Designing a minibinder against a plant Fe2OG dioxygenase

Let's begin with an arginine. It sits on a proline-rich loop of our target, an Fe2OG dioxygenase domain-containing protein from Pentapetalae, and puts a positive charge beside a run of nonpolar side chains. Facing it are the strands of an 84-residue minibinder. All structures and binding effects here are computed predictions, not measurements.

Here is the target: MLKTSAKEVAELPDLKAVPSNYYVDNHHNYSLPAAIIDTNYDDDSLIPIIDFSLLSSEDPHQHSKAIQDLGRACQHWGFFMLVNHGIEESLMEELIGVTNEFFLMPEEDKWKYKGENVFDPIKYGTSFNYTSNETNFYWRDFLKLTLHPQFHSPDQPNNFREVLRDYCDKSRKVARMLLSGISESLGLEKELMEKSLDLDSGFELLVANYYPACPQPELVLGLPPHSDFGLLTLLIQNDVGGLQIQHNGKWININPITNSILVNTGDHLEIFTNGKYKSVLHRAIVNKEARISIGIANCPAMNAIVSPADSPLIQNERLPPLYVPKEYSEYVEMQQTKPLDGKSCLDQIKINSPPLK

And here is the starting binder: DLDFDDIDLDAIDFPGFDVDDLEILKKLYKKYDKDDGSTVYVFSYELEGPNGELLHVFIYIYDDPDDDLDYDIWIYDKNEDEYI

Computed backbone of the complex, before any changes:
Amino acid sequence: MLKTSAKEVAELPDLKAVPSNYYVDNHHNYSLPAAIIDTNYDDDSLIPIIDFSLLSSEDPHQHSKAIQDLGRACQHWGFFMLVNHGIEESLMEELIGVTNEFFLMPEEDKWKYKGENVFDPIKYGTSFNYTSNETNFYWRDFLKLTLHPQFHSPDQPNNFREVLRDYCDKSRKVARMLLSGISESLGLEKELMEKSLDLDSGFELLVANYYPACPQPELVLGLPPHSDFGLLTLLIQNDVGGLQIQHNGKWININPITNSILVNTGDHLEIFTNGKYKSVLHRAIVNKEARISIGIANCPAMNAIVSPADSPLIQNERLPPLYVPKEYSEYVEMQQTKPLDGKSCLDQIKINSPPLK
Amino acid sequence: DLDFDDIDLDAIDFPGFDVDDLEILKKLYKKYDKDDGSTVYVFSYELEGPNGELLHVFIYIYDDPDDDLDYDIWIYDKNEDEYI
Repeated sequence: MLKTSAKEVAELPDLKAVPSNYYVDNHHNYSLPAAIIDTNYDDDSLIPIIDFSLLSSEDPHQHSKAIQDLGRACQHWGFFMLVNHGIEESLMEELIGVTNEFFLMPEEDKWKYKGENVFDPIKYGTSFNYTSNETNFYWRDFLKLTLHPQFHSPDQPNNFREVLRDYCDKSRKVARMLLSGISESLGLEKELMEKSLDLDSGFELLVANYYPACPQPELVLGLPPHSDFGLLTLLIQNDVGGLQIQHNGKWININPITNSILVNTGDHLEIFTNGKYKSVLHRAIVNKEARISIGIANCPAMNAIVSPADSPLIQNERLPPLYVPKEYSEYVEMQQTKPLDGKSCLDQIKINSPPLK
Repeated sequence: DLDFDDIDLDAIDFPGFDVDDLEILKKLYKKYDKDDGSTVYVFSYELEGPNGELLHVFIYIYDDPDDDLDYDIWIYDKNEDEYI
């Protein structure tokens, strides 16, 4: 039996109250949790903006400053807005549009893509696709697609596959340039991650999220607090908003910016950099308007062993590793088969002892 | 090139343990070849002691073609959550 999608619930005739299994806190049913919605949100103008075109500047001063700004954004925020990235605005709008058409298809046409396990290349679902104990529901439907090393896509709606392939190929180039710049910001060889993590065979996962219009958005979550499992996530979205990040103990709204790509650091960048560039907790709230987000996680190859690198960070400072090495596929399976719970997967391999003296 | 056969755990001092009583549960290594011709090897061992102690050993070997080999060894006690 298929689950009722969040879209189906939102479209119920005469819906006045969100069903209680969607409430953030089942103990209070109708109260707004203080931890999720804070009327004193920091202004999203504080999030760093990175000009992608300056990362390849022929002026050494401009290039050096762009690399420094990128490194500071990763170190202090783990999130930044990318501008002048070279991907056509019309392509991003077209991808959002066909993705919206996918979620608006009849449920039986979407449930043909349900999948069965964590590594299935195409998976459609609702809330959180975890089959044990569903005491908390999230106000979202999702589509997960493996894009690399082998490209997978639904064949509906019309043109979805073609638009997605074009965007996917262009976003991969942007992500590779960002990772090269990030290596440079650490004093590492530009191609270190590409070589050591076998990025030519890197795993890429698209997650498209549909958050239907909600009659009581203050009572529910679209997604709980979590961190991303890869190296970098590149996200595009419509203009509704709802992403929040944790910064200095506070939840901060991230408002969409026209023709920009939101980028955030993932768990495996934290591992690779021995904790210098950390992944950041983020969550999705919902709105009285429907939201679409499309994120691509850019990751090591599935068989890559990821450990804290590398000569300048460890050799020159002689610091102990703060993370236990793991094969990337093992981490992904663990993270994708359990409920989203903060940074719990990363914490299992983190070493918290002080450095030896 | 170095591999597991080049690593002698018996040569490592494990404070509070007899290395002969430690069992290898898991081992991994990773090699980082750099453009300047140097190489960094990272060897990682998960060991179990006779009373169920869990240790994690990290061995970093720095192979610079112009210098002698250099290394760092760290031993992490998982039960106590501390390096020894």

That arginine is Arg318, and it forms salt bridges with binder Asp70 and Asp72. Nearby, binder Phe58, Tyr60, Trp74 and Tyr83 lie against the target's loops, while the binder's first strand runs from target Glu330 across to Glu189.

Variant 1. We mutate Ser44 to Met, on the binder's second strand. Predicted affinity shows no real departure from the start. Both side chains rest on target Pro325, so the longer one finds no new partner, although binder Asp81 gains a hydrogen bond to the backbone of target Asn352. The start remains our working design.

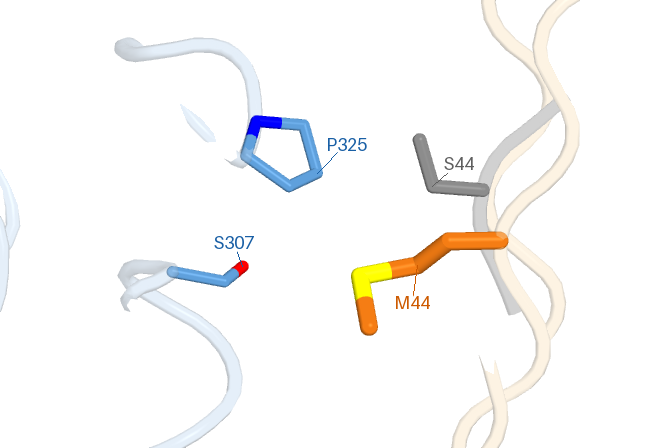
Binder Ser44 to Met, with the old side chain gray, the new one orange, and target Ser307 and Pro325 blue. Each close-up shows one of several predicted models, with close polar atoms joined by dashes; the description keeps to bonds found in a majority of the models.

Variant 2. On the first strand, we mutate Lys26 to Gln and Leu28 to Ala. As far as predicted binding goes, the pair is detrimental. Gln26 meets target Ile305 but gives up the salt bridge to Glu330, and alanine loses leucine's hold on target Ile305 and Pro325. Either loss could matter, and we keep neither mutation.

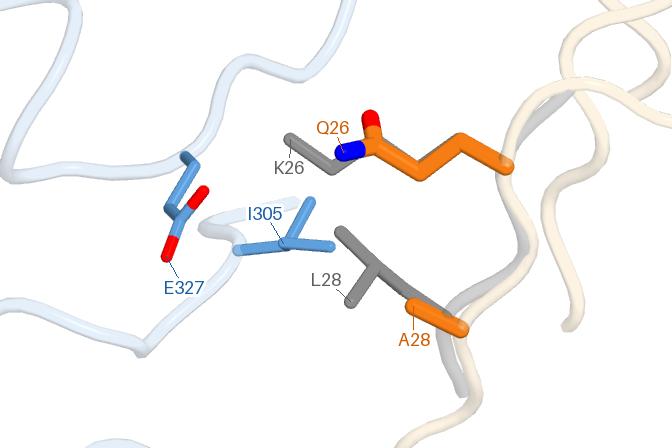
Lys26 to Gln and Leu28 to Ala near target Ile305 and Glu327, with the old binder laid onto the new pose.

Variant 3. Now take Lys34 to Phe on the first strand, with Trp74 to Glu on the fourth. This is a predicted loss for binding. Lys34 had leaned on target Glu189, and Trp74 had covered target Arg318 through Pro321. The variant cannot be placed reliably, so we have no new contacts to explain it.

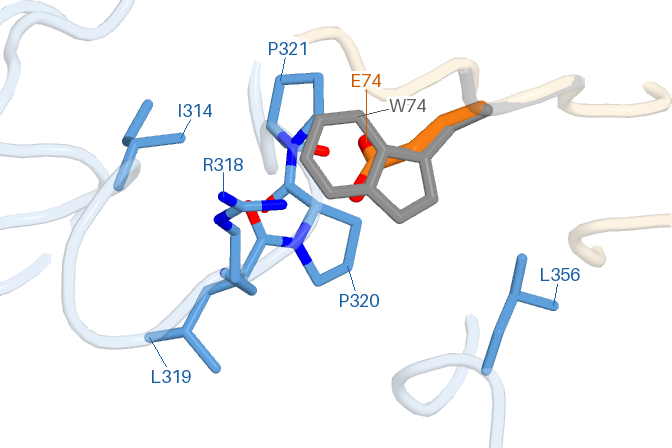
Trp74 to Glu, laid onto the earlier pose, with target residues including Arg318, Leu319, Pro320 and Pro321.

Variant 4. We mutate Asp72 to Ser and Glu82 to Leu, on the fourth and fifth strands. Computed affinity declines from the working design. Serine loses the salt bridge to target Arg318, and leucine finds no lasting partner. The binder also shifts: its Ile75 gains target Leu356, while its Tyr83 leaves target Pro320, Pro321 and Ile351. The lost charge pair is one plausible cause.

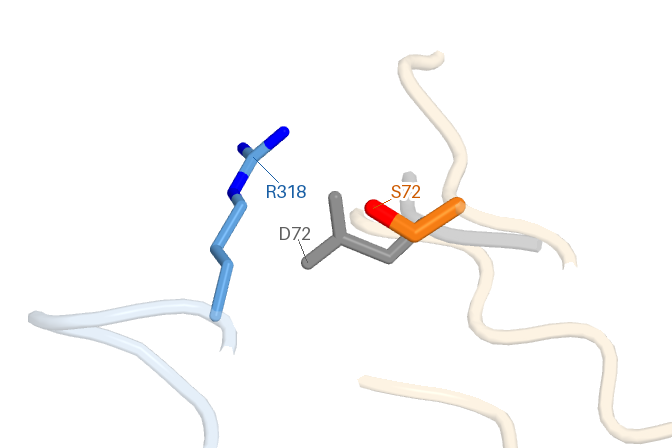
Asp72 to Ser beside target Arg318.

Variant 5. Here we have Leu28 to Val, with Tyr60 to Ser on the third strand. For modelled binding, the pair is neutral. Valine keeps target Ile305 but not Pro325, and serine gives up target Ile314 and Pro321. In a shifted pose, binder Tyr83 picks up target Asn352 and Pro354, which may compensate. The working design stays.

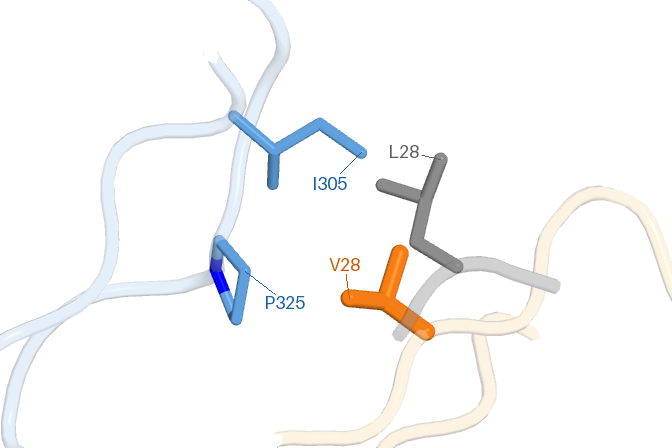
Leu28 to Val with target Ile305 and Pro325.

Variant 6. We mutate Tyr60 to Gly alone. That is a computed loss for binding. The ring that lay against target Ile314 and Pro321 is gone, and no dependable pose emerges. Since serine was tolerated here, admittedly alongside another mutation, the trouble may be glycine's flexibility, which tends to destabilize strands.

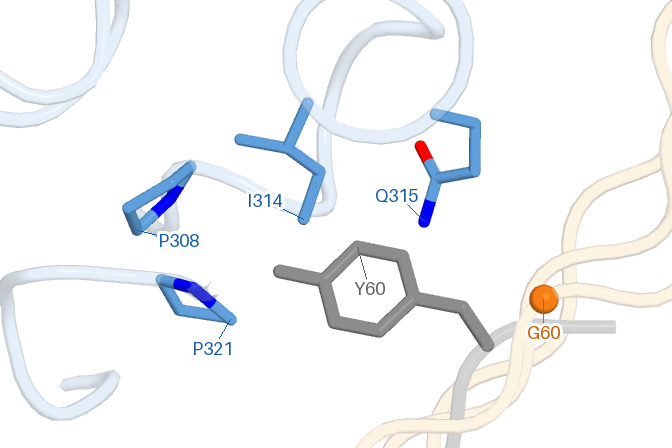
Tyr60 to Gly with target Pro308, Ile314, Gln315 and Pro321.

Variant 7. We mutate Lys34 to Tyr. Predicted affinity improves greatly over the working design. Lysine lay against target Glu189 only; tyrosine keeps that contact and reaches Leu192 and Leu313. A broad ring probably covers those two leucines better than a charged chain can. Although binder Trp74 slips off target Arg318, this becomes our working design.

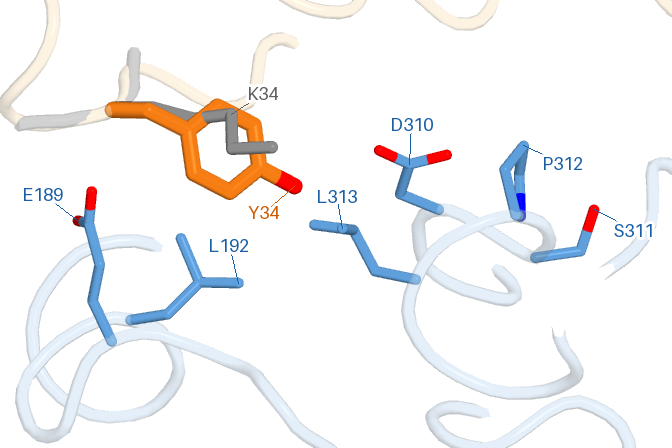
Lys34 to Tyr among target residues including Glu189, Leu192 and Leu313.

Variant 8. Take Asp35 to Glu, in a loop, and Tyr62 to Gln, on the third strand. Where binding is concerned, we expect these to be detrimental. Glu35 stays near the target's acidic Glu189 and Glu191 but loses the salt bridge to Lys195. Gln62 drops the ring's contacts with target Pro312 and Arg318, and binder Tyr34 loses target Leu313. We cannot separate these costs.

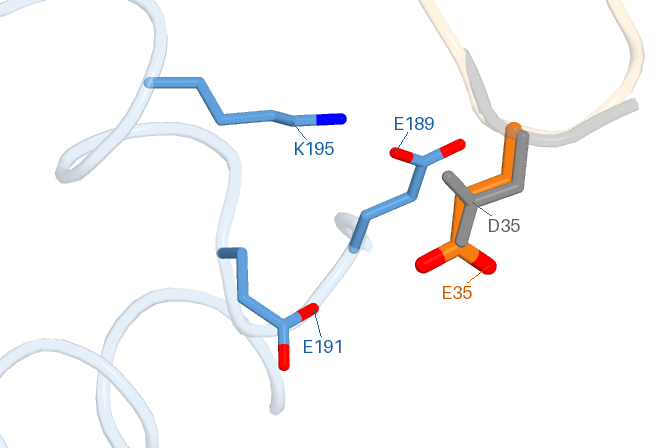
Asp35 to Glu with target Glu189, Glu191 and Lys195.

Variant 9. On the fourth strand, we mutate Asp70 to Gly and Trp74 to Gly. The prediction is a large loss for binding. The Asp70 salt bridge to target Arg318 disappears, as does the ring over target Leu319, Pro320 and Pro321, and the binder sits differently. Two glycines may also loosen the strand.

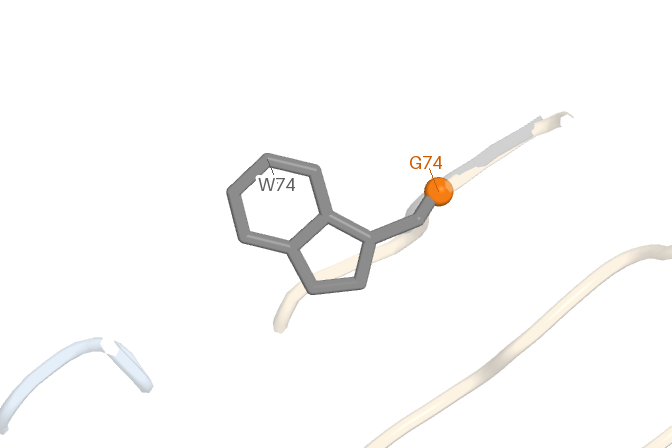
Trp74 to Gly, with the old binder laid onto the new pose and no target residues drawn.

Variant 10. Now we try Trp74 to Glu by itself. Modelled affinity falls far below the working design. The binder adopts another pose, where glutamate hydrogen-bonds to the backbone of target Asn352 and Ser353. Those bonds apparently cannot replace a large ring on the target's nonpolar Leu319, Pro320 and Pro321, and this time the effect belongs to one position.

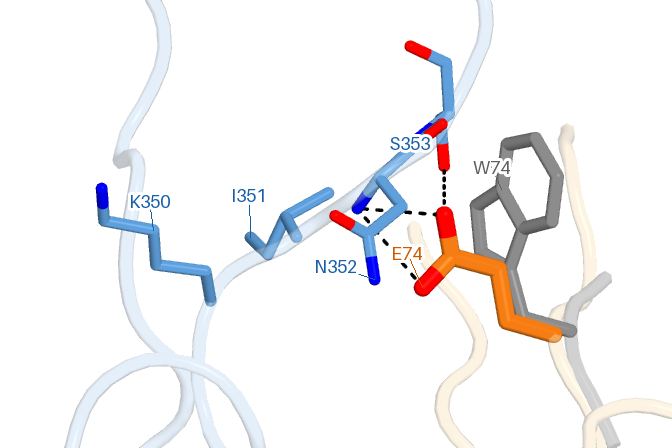
Trp74 to Glu near target Lys350, Ile351, Asn352 and Ser353, with the old binder laid onto the new pose.

Variant 11. In a binder loop, we mutate Asp64 to Tyr. As far as computed binding goes, it is neutral. Aspartate had no consistent partner, and tyrosine only grazes target Asp310 and Arg318. A ring seems to add little when it covers so little, and we leave it behind.

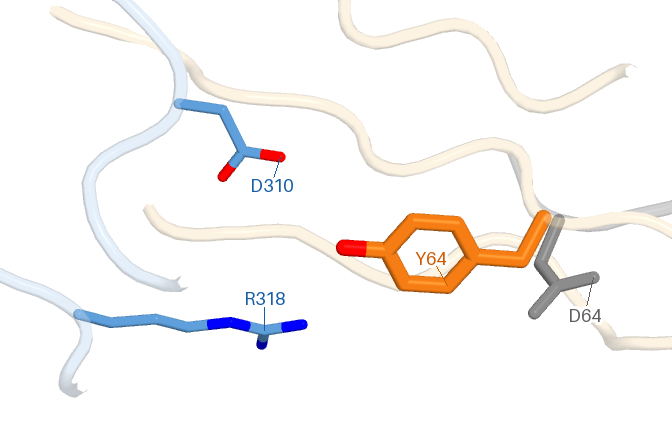
Asp64 to Tyr with target Asp310 and Arg318.

Variant 12. We mutate Lys26 to Tyr. It is predicted to be binding-neutral. Tyrosine merely brushes target Glu330, losing the salt bridge, but it also removes a positive charge from beside target Lys326. Those effects may cancel, as may several contact changes around target Ile351. We keep the lysine, though its salt bridge looks dispensable.

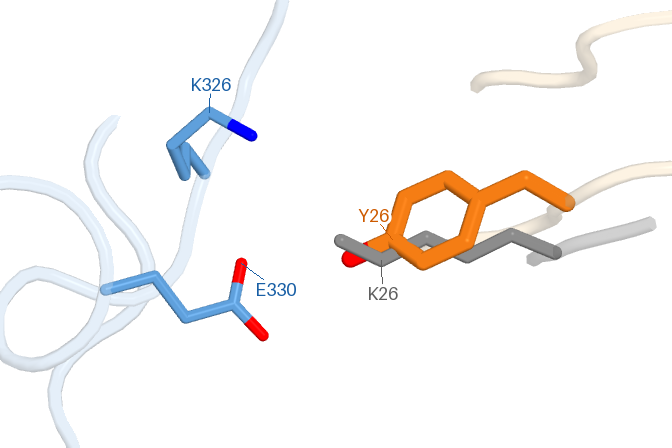
Lys26 to Tyr with target Lys326 and Glu330.

Variant 13. Take Tyr32 to Phe on the first strand and Tyr83 to Trp on the fifth. Predicted affinity improves over the working design. Phe32 keeps target Ser196 and Ala309, but loses Leu192 and a hydrogen bond to the Ser307 backbone. Trp83 keeps target Pro320 and Ile351, adds Pro355, and hydrogen-bonds to the backbone of Ser353 instead of Pro321. Binder Trp74 also leaves Pro321. The larger ring at 83 may be what helps, but neither mutation is tested alone. We carry both forward.

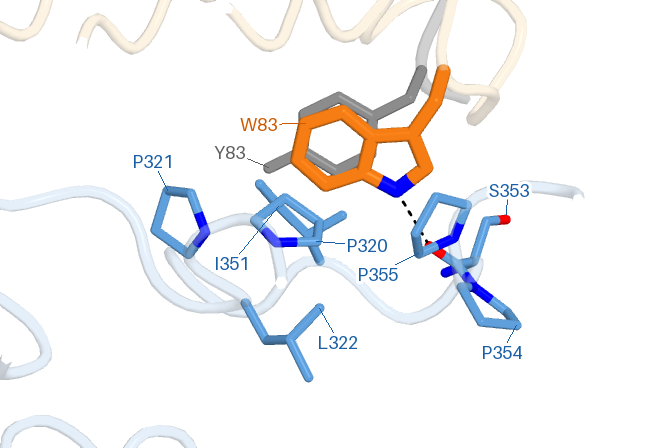
Tyr83 to Trp among target residues including Pro320, Ile351, Ser353 and Pro355.

Variant 14. We mutate Phe32 to Leu. For binding the target, this is modelled as detrimental. Phenylalanine sat against target Ser196 and Ala309, whereas leucine hardly reaches them, and binder Lys30 loses its contact with target Ser307. Being nonpolar seems insufficient here; these small target residues probably call for a ring's reach.

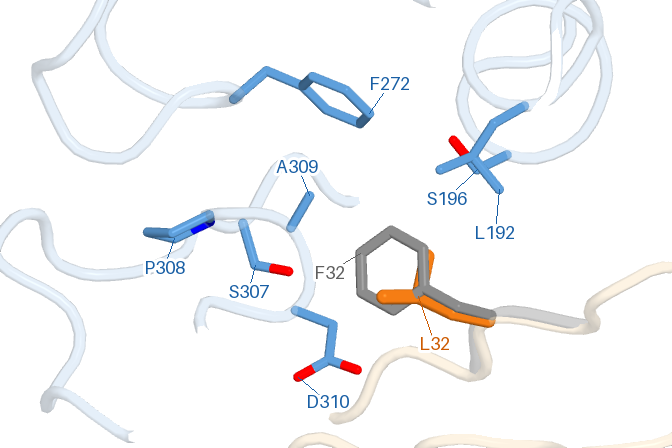
Phe32 to Leu among target residues including Ser196, Ser307 and Ala309.

Variant 15. On the fourth strand, we mutate Tyr71 to Trp and Trp74 to Met. Together they are a large predicted loss for binding. Tyr71 only skimmed target Arg318, while Trp74 covered target Leu319 and Pro320. With no trustworthy pose, new contacts cannot explain the result, though removing Trp74 is the likelier cause, given the other variants there.

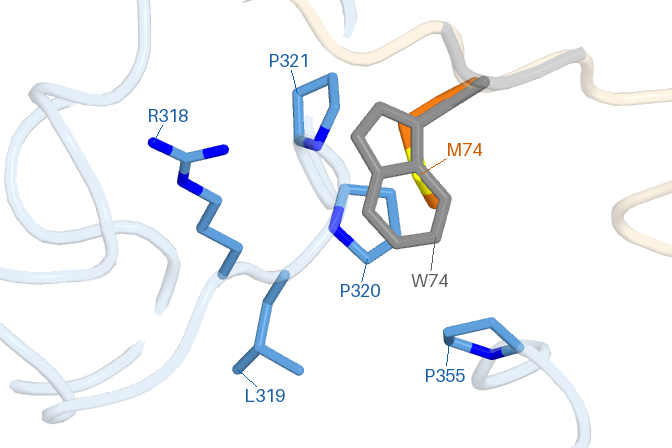
Trp74 to Met, laid onto the earlier pose, with target Arg318, Leu319, Pro320, Pro321 and Pro355.

The best design, then, is variant 13, which carries Lys34 to Tyr, Tyr32 to Phe and Tyr83 to Trp. It is predicted to bind far better than the start, with a confidently modelled interface.

Here is its sequence: DLDFDDIDLDAIDFPGFDVDDLEILKKLYKKFDYDDGSTVYVFSYELEGPNGELLHVFIYIYDDPDDDLDYDIWIYDKNEDEWI

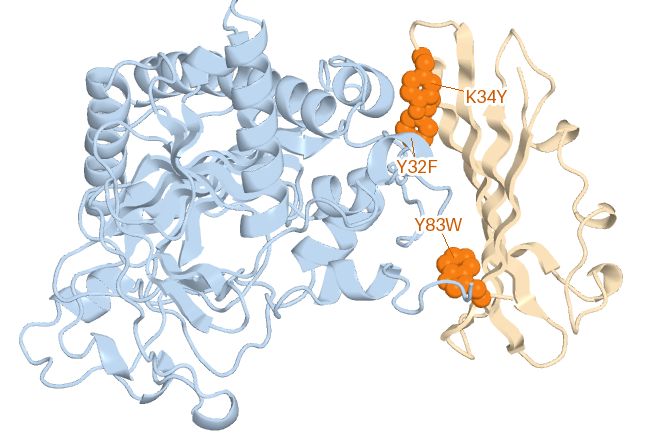
The final complex, with the target pale blue, the binder pale orange, and side chains that differ from the start as orange spheres.

So what does this target want? The predictions favor aromatic rings on the binder's strands: tyrosine at 34 against target Leu192 and Leu313, and tryptophan at 74 against target Leu319 and Pro320. They also favor, as a pair, phenylalanine at 32 over target Ser196 and Ala309 and tryptophan at 83 among target Pro320, Ile351 and Pro355. Around the rings, they lean toward keeping binder Asp70 and Asp72 beside target Arg318, and binder Asp35 beside target Lys195, although that evidence comes from paired mutations.

Binder positions 26, 44 and 64 look more forgiving, each accepting a substitution with no predicted benefit. What the predictions tell us to avoid is replacing Trp74, shrinking the ring at 32 to leucine, and putting glycine into the strands that face the target.